Engineer: The target is an AraC family transcriptional regulator.

Target sequence: MDRLSYILDQLNVNAGVFFRGQLCGLASFEEEGTGYIHVLRSGVLDIMEANREKLTLSEPTMIFSVRSQPHQLFGANREGAEMICASIKFQTGSRNPVLDALPDSVVLPLSSVQGLGSFVDVLFAEAEAAQEGRDAVMNRLVEVIFVNVLRHVVSDGETPKGLLSALADRQLSKVLSCIDSNLNGDLSVDRLAEVATMSRSTFIQHFKNILGLAPGEYVQNTRIAAAKKLILKDKPMSIICFEVGYEDASGFSRAFKKNTGMTPREWKKLNTTAAEAVSASVAEKAHVA

Starting minibinder: MRVFKFRFSDYDDYLSLGESLQDFLKEKGSFGEEGNFILHYSMTSDGPYFVEVYTNDDDFDIDDFDYSDYDLLDDYEEYEIED

The two are predicted to dock like this:
Amino acid sequence: MDRLSYILDQLNVNAGVFFRGQLCGLASFEEEGTGYIHVLRSGVLDIMEANREKLTLSEPTMIFSVRSQPHQLFGANREGAEMICASIKFQTGSRNPVLDALPDSVVLPLSSVQGLGSFVDVLFAEAEAAQEGRDAVMNRLVEVIFVNVLRHVVSDGETPKGLLSALADRQLSKVLSCIDSNLNGDLSVDRLAEVATMSRSTFIQHFKNILGLAPGEYVQNTRIAAAKKLILKDKPMSIICFEVGYEDASGFSRAFKKNTGMTPREWKKLNTTAAEAVSASVAEKAHVA
Amino acid sequence: MRVFKFRFSDYDDYLSLGESLQDFLKEKGSFGEEGNFILHYSMTSDGPYFVEVYTNDDDFDIDDFDYSDYDLLDDYEEYEIED
Repeated sequence: MDRLSYILDQLNVNAGVFFRGQLCGLASFEEEGTGYIHVLRSGVLDIMEANREKLTLSEPTMIFSVRSQPHQLFGANREGAEMICASIKFQTGSRNPVLDALPDSVVLPLSSVQGLGSFVDVLFAEAEAAQEGRDAVMNRLVEVIFVNVLRHVVSDGETPKGLLSALADRQLSKVLSCIDSNLNGDLSVDRLAEVATMSRSTFIQHFKNILGLAPGEYVQNTRIAAAKKLILKDKPMSIICFEVGYEDASGFSRAFKKNTGMTPREWKKLNTTAAEAVSASVAEKAHVA
Repeated sequence: MRVFKFRFSDYDDYLSLGESLQDFLKEKGSFGEEGNFILHYSMTSDGPYFVEVYTNDDDFDIDDFDYSDYDLLDDYEEYEIED
């Protein structure tokens, strides 16, 4: 089995189409952590997200976000924007190293990727035909489109080759899975080396050669990323600290600040305020007359 | 500004009403920043799903729109927001 096919089997991707038709107004996506594909076939589309400038698309384009932040889509003209939108869900737990290595978003004009336009044409034809099994077929077509996104991202060198190699490596793939499944457990280098069935020194060397960073650094990055999700769910910091594997809140706060440049409370305030600013922008656009 | 909010537990009714509502509103005026109406689709992966109509048109009557074929959570809500 080739490396990309192996990775896709481990991800167990499930697409769910939740919008098809003309977007004649605003669509808000408040859920975080879900993957999304948005396909623009015709019309003009504005994309608005906190901490980013508005993006305006006027050609057939596919937008993928592996783990979305709250965002809005706006069909700016009278005819609207011809869209299909789908969720992309993964059954790999709360954290996946492949997904973490992907760009936050991928914006691909359909003309820029060989074959992508053909899959999109079939997707829209299925949506319009209204035959029995339409939703099942559409969901599978979105999954195929997602595979083409991954092919493009990997071939352009945007994602380190070492990450795909690590996930296809029998020993390192077990280590990465162990980290994701046991964030609050024993993730010492000695423990991870045992999971890999390697000596400590061989494990450290092999992990760095493939992934480009030390195992301990990878664990810390994974724990901080998980903590951010829990902070946005308004959990007490003491609970978050232990759920992601820190012994106490002061150690957690130091690691969080080292990783992100700010304390957990500062980070929460900034990211909550950004979400409120995005919601206010939606209300402001609604007052256009 | 007047707002009319439709709530759904069922994805297919949400899509079908959204399409019918767009067609109805196109006959009443124009969409977008420079038009009479803005549709706001608010959704989660699991629901409930919302469609909102925003309008400054005081003569607009949402009761002219036939939504009897759709299984809403409740009747639509109407409220106002400040400019």

Analyst: Every structure and outcome discussed here is a computed prediction, not a measurement.

Engineer: The first variant is S30G+Y41->V, or S30->G+Y41->V in full. Binder loop residue S30 grazes target R78. Y41, on strand 2, rests against target F19, L23 and A27 and pairs its backbone with L26 and S28. Is the binder improved?

Analyst: It appears not; predicted binding worsens, and the start remains the running best. No reliable pose emerges. Valine may be too short to cover that hydrophobic patch, though glycine could also loosen the loop.

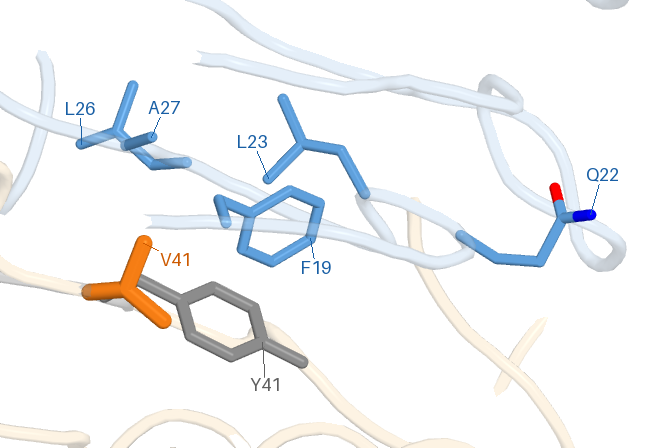
Y41->V, with the old side chain gray, the new one orange, and target residues including F19, L23 and A27 blue. Here and below, any dashes link polar atoms that lie close in one sampled model; the text counts only contacts that most of the models share.

Engineer: Binder loop residue S45 hydrogen-bonds to target E31 and K89. Is S45->T likely to reinforce the interaction?

Analyst: Yes, the prediction is stronger binding, so this becomes the running best. T45 keeps the bonds to E31 and nestles against target F18 and E31, suggesting that its extra methyl supplies useful packing. Binder Q22 gains a bond to the target's C24 backbone, while binder D46 loses its salt bridge to K89.

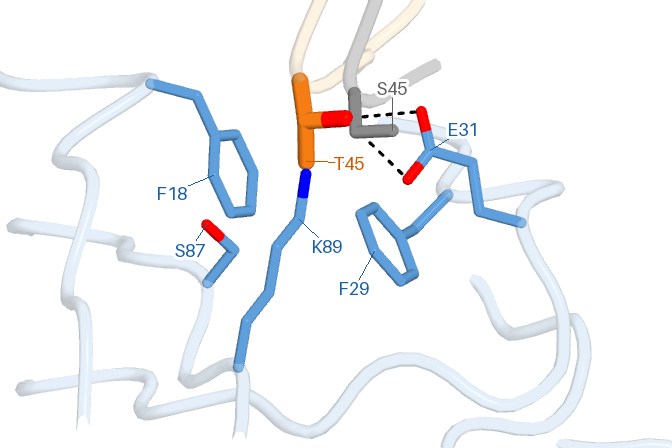
S45->T beside target F18, E31 and K89.

Engineer: Binder Q22, on helix 1, hydrogen-bonds to the backbone of target Q22 and C24. L39, on strand 2, pairs with target L26, and T45 touches target F18 and E31. Weaker or stronger with Q22->N+L39->M+T45->Y?

Analyst: Much weaker, as modelled, with no dependable pose. Asparagine may fall short of the target backbone, or tyrosine may crowd the loop, but the effects can't be separated.

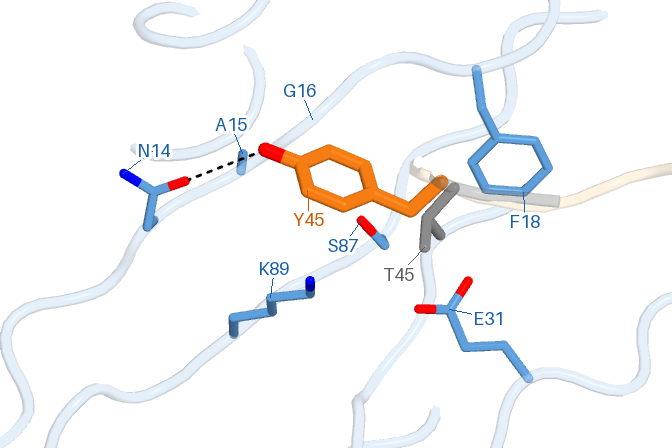
T45->Y near target F18, E31, S87 and K89.

Engineer: Binder M43, on strand 2, pairs with target S28 and sits among F18, F19, A27, F29, L73 and C85. Does M43->Y hurt or help?

Analyst: It is predicted to hurt badly, and the binder can't be placed with confidence. This largely nonpolar pocket probably accommodates flexible methionine better than a rigid ring with a polar tip.

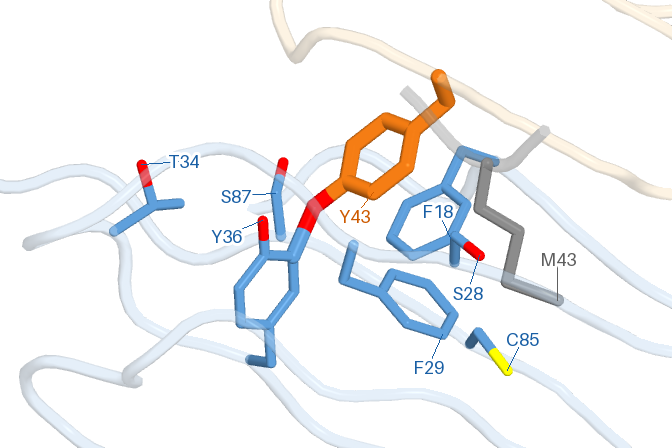
M43->Y among target F18, F29, Y36 and C85.

Engineer: Binder H40, on strand 2, lies against target L26, A27 and S28 and hydrogen-bonds to S28, while binder Q22 holds the target backbone. Is the binder improved by Q22->Y+H40->F?

Analyst: It appears not; computed binding worsens sharply, leaving the pose uncertain. Phenylalanine can't make histidine's side-chain hydrogen bond, and tyrosine is unlikely to reproduce glutamine's. Either loss could matter.

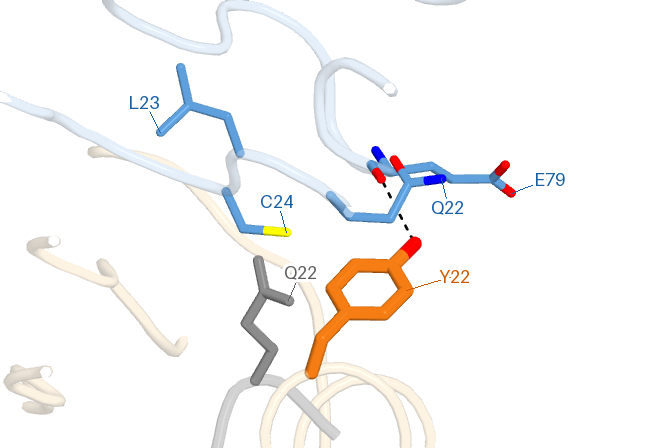
Q22->Y beside target Q22, L23, C24 and E79.

Engineer: Back at binder T45, which touches target F18 and bonds to E31, is T45->W likely to reinforce the interaction?

Analyst: No, it is expected to undermine it. W45 keeps the backbone bond to E31 and reaches target S87, but gives up the side-chain bond and the packing with F18 and E31. Binder Q22 also loses its bond to target C24. Compact threonine seems the closer fit.

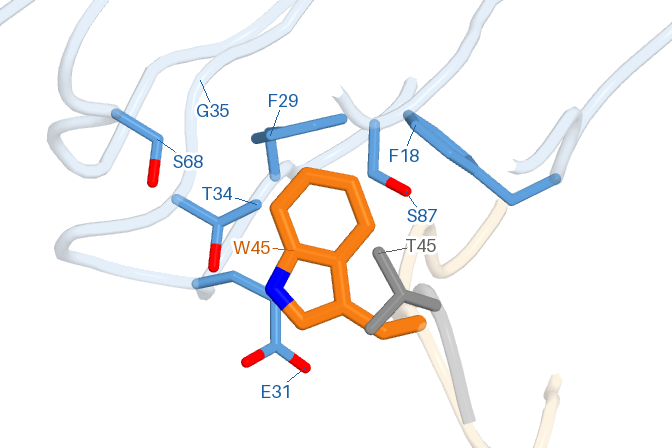
T45->W with target F18, E31 and S87.

Engineer: On binder helix 1, L15 leans on target F19 and R20. Binder E19, on that helix, and E34, in a loop, have no lasting contacts. Weaker or stronger with L15->N+E19->Q+E34->D?

Analyst: Stronger in the prediction, and all three join the running best. N15 touches target R20 and hydrogen-bonds to its backbone. Q19 lies against target G21 and Q22, bonding to the latter's backbone, while D34 stays unengaged. Amides plausibly suit this exposed backbone, although no single substitution can take the credit.

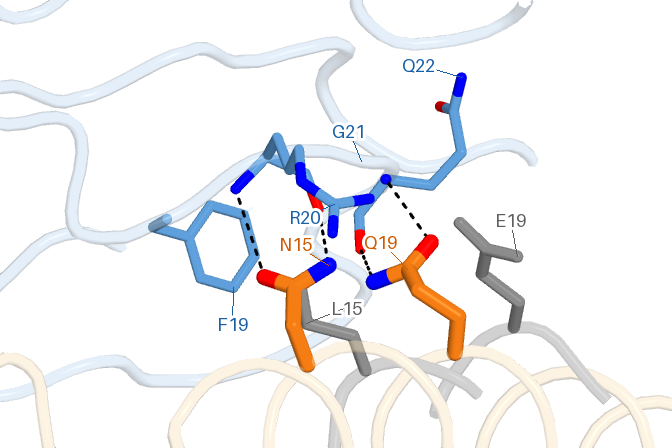
L15->N+E19->Q along target F19, R20, G21 and Q22.

Engineer: With binder Q19 now against target G21 and Q22, say whether Q19->Y hurts or helps.

Analyst: It hurts predicted binding greatly. Y19 touches G21 and bonds to the backbone of target R20 and G21, but the Q22 bond goes, and binder N15 loses its hold on R20. The ring may displace its neighbour. Relief of a like-charge approach between binder D12 and target D135 apparently doesn't compensate.

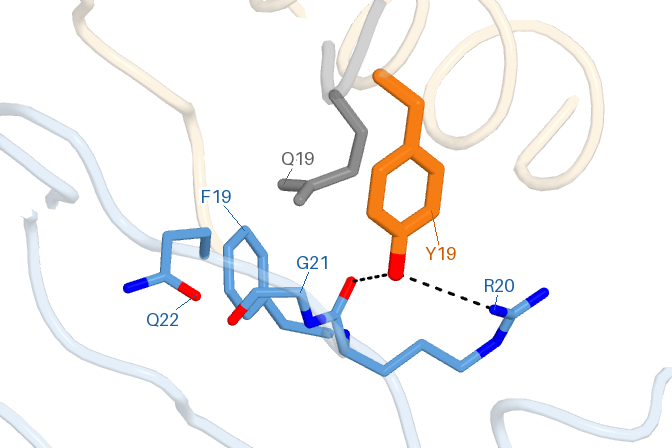
Q19->Y near target R20, G21 and Q22.

Engineer: Binder Y14, on helix 1, only brushes target F18 and F19. Is the binder improved by Y14->W?

Analyst: It appears so in the model, and W14 is carried forward. It packs against both phenylalanines, probably because the larger indole spans the gap. Binder N15 now touches target F19, M43 adds a backbone bond to target E30, and T45 bonds to target T34. Some packing is lost: binder Y11 and M43 with F19, and N15 with R20.

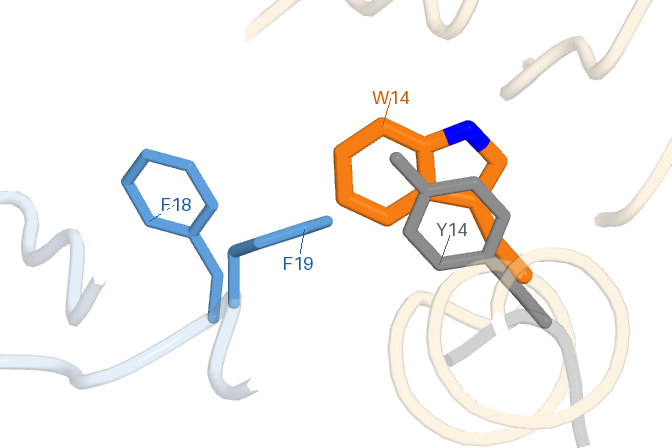
Y14->W beside target F18 and F19.

Engineer: Binder Q22 still touches target C24 and bonds to the backbone of Q22 and C24. Is Q22->F likely to reinforce the interaction?

Analyst: No, the modelled interaction is severely undermined. F22 touches both residues but bonds to neither, which suggests that this position needs its polar amide. Binder H40 also loses packing with target S28, T45 loses its bond to target T34, and binder D46 approaches the like-charged target E31.

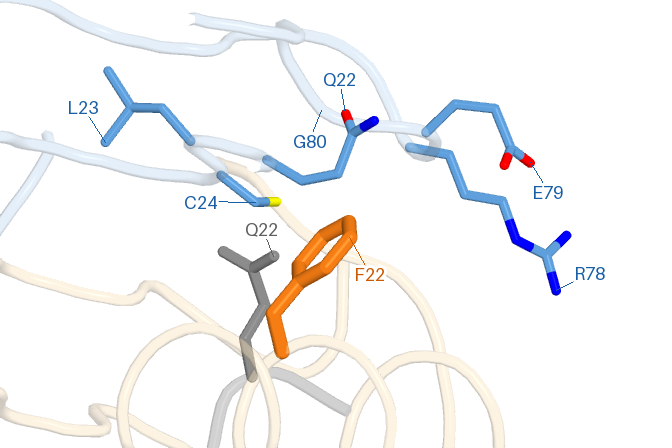
Q22->F near target Q22, L23 and C24.

Engineer: Binder T45 bonds to target E31 and T34, and binder Q22 has those same backbone bonds. Weaker or stronger with Q22->F+T45->S?

Analyst: Far weaker than the running best, by prediction. F22 again offers only packing, and S45 scarcely reaches E31. Serine doesn't rescue the variant, but its own cost is unclear, since Q22->F alone is already so damaging.

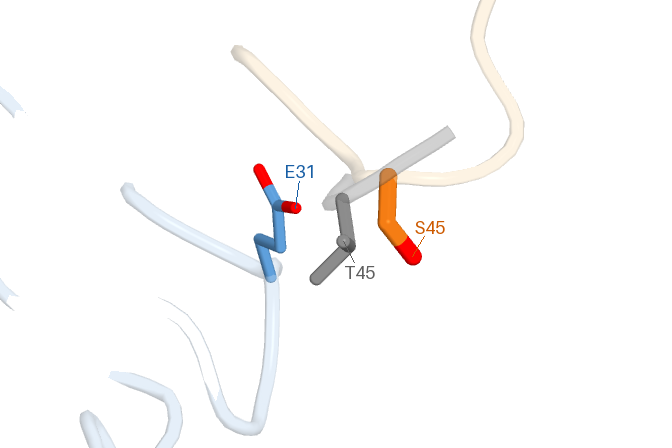
T45->S near target E31, with the old binder laid onto the new pose.

Engineer: In the binder's loops, G32 has no persistent contact, and T44 skims target E30 and E31. Does G32->L+T44->P hurt or help?

Analyst: It helps computed binding and becomes the running best. L32 rests against target R78, while P44 just grazes E30. The pose shifts, and binder T45 trades its bonds to target E31 and T34 for one to the E30 backbone. Leucine may cover arginine's nonpolar stem, and proline may stiffen its loop, but neither effect is isolated.

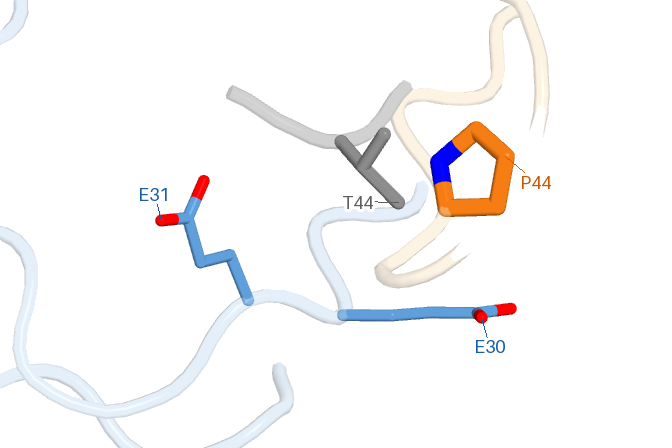
T44->P beside target E30 and E31.

Engineer: On binder helix 1, Q19 touches target G21, and both Q19 and K26 hydrogen-bond to target Q22. Binder Y41 covers target F19, L23 and A27. Is the binder improved by Q19->M+K26->H+Y41->Q?

Analyst: It appears not; predicted binding falls steeply, with no trustworthy pose to inspect. Methionine lacks the amide, histidine has less reach than lysine, and glutamine puts a polar group on a hydrophobic patch. Any of these might contribute.

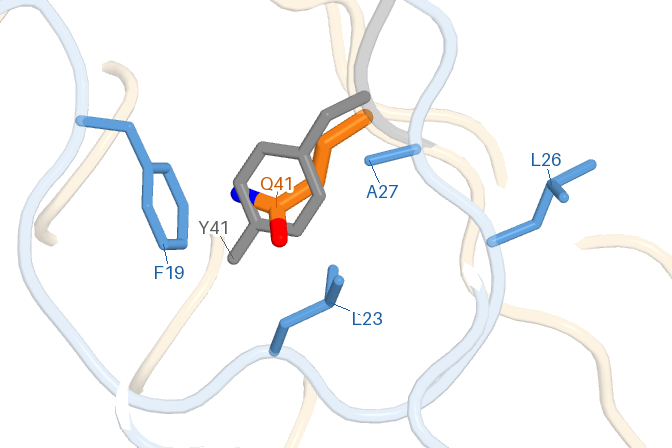
Y41->Q with target F19, L23, L26 and A27.

Engineer: Binder Y11, on helix 1, touches target F18, and Y41 covers the same patch while pairing with target L26 and S28. Is Y11->F+Y41->F likely to reinforce the interaction?

Analyst: No, it is predicted to weaken it. F11 touches target V17 and F18, and F41 keeps tyrosine's contacts. Binder K26 gains contact with target C24, while L32 leaves target R78. These changes don't clearly explain the decline or show which hydroxyl matters.

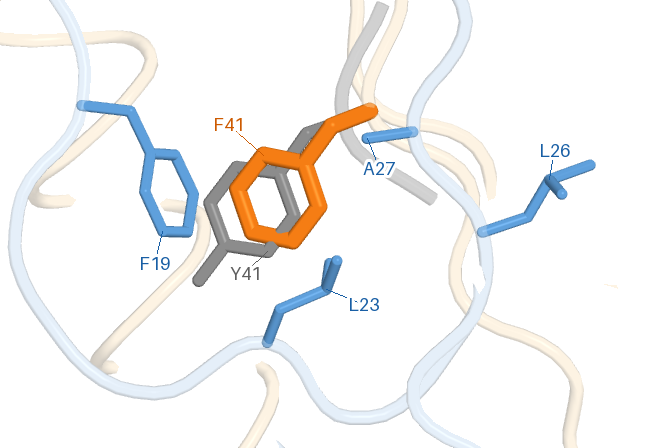
Y41->F with target F19, L23, L26 and A27.

Engineer: Which design is best overall?

Analyst: The one carrying Y14->W+L15->N+E19->Q+G32->L+E34->D+T44->P+S45->T. It is predicted to bind far better than the start, with a confidently modelled interface.

Its sequence: MRVFKFRFSDYDDWNSLGQSLQDFLKEKGSFLEDGNFILHYSMPTDGPYFVEVYTNDDDFDIDDFDYSDYDLLDDYEEYEIED

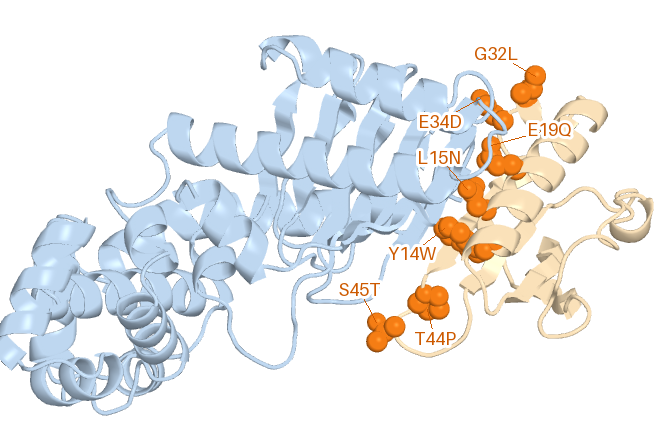
The whole final complex, with the target pale blue, the binder pale orange and side chains that differ from the start as orange spheres.

Engineer: What does this target want from a binder?

Analyst: The predictions favor a binder strand whose backbone, at L39, Y41 and M43, pairs with target L26, S28 and E30. Hydrophobic side chains cover the neighbouring surface: tyrosine at 41 over target F19, L23 and A27, flexible methionine at 43 against F18 and F29, and tryptophan at 14 over F18 and F19.

Along the target backbone from R20 to C24, they favor amides on the binder's helix: N15, Q19 and Q22. In the binder's loops, they prefer compact threonine at 45, and L32 with P44 as a pair.

They argue against aromatic rings at binder positions 19, 22, 43 and 45. Replacing binder Y41 also looks risky, though that evidence comes only from combined substitutions.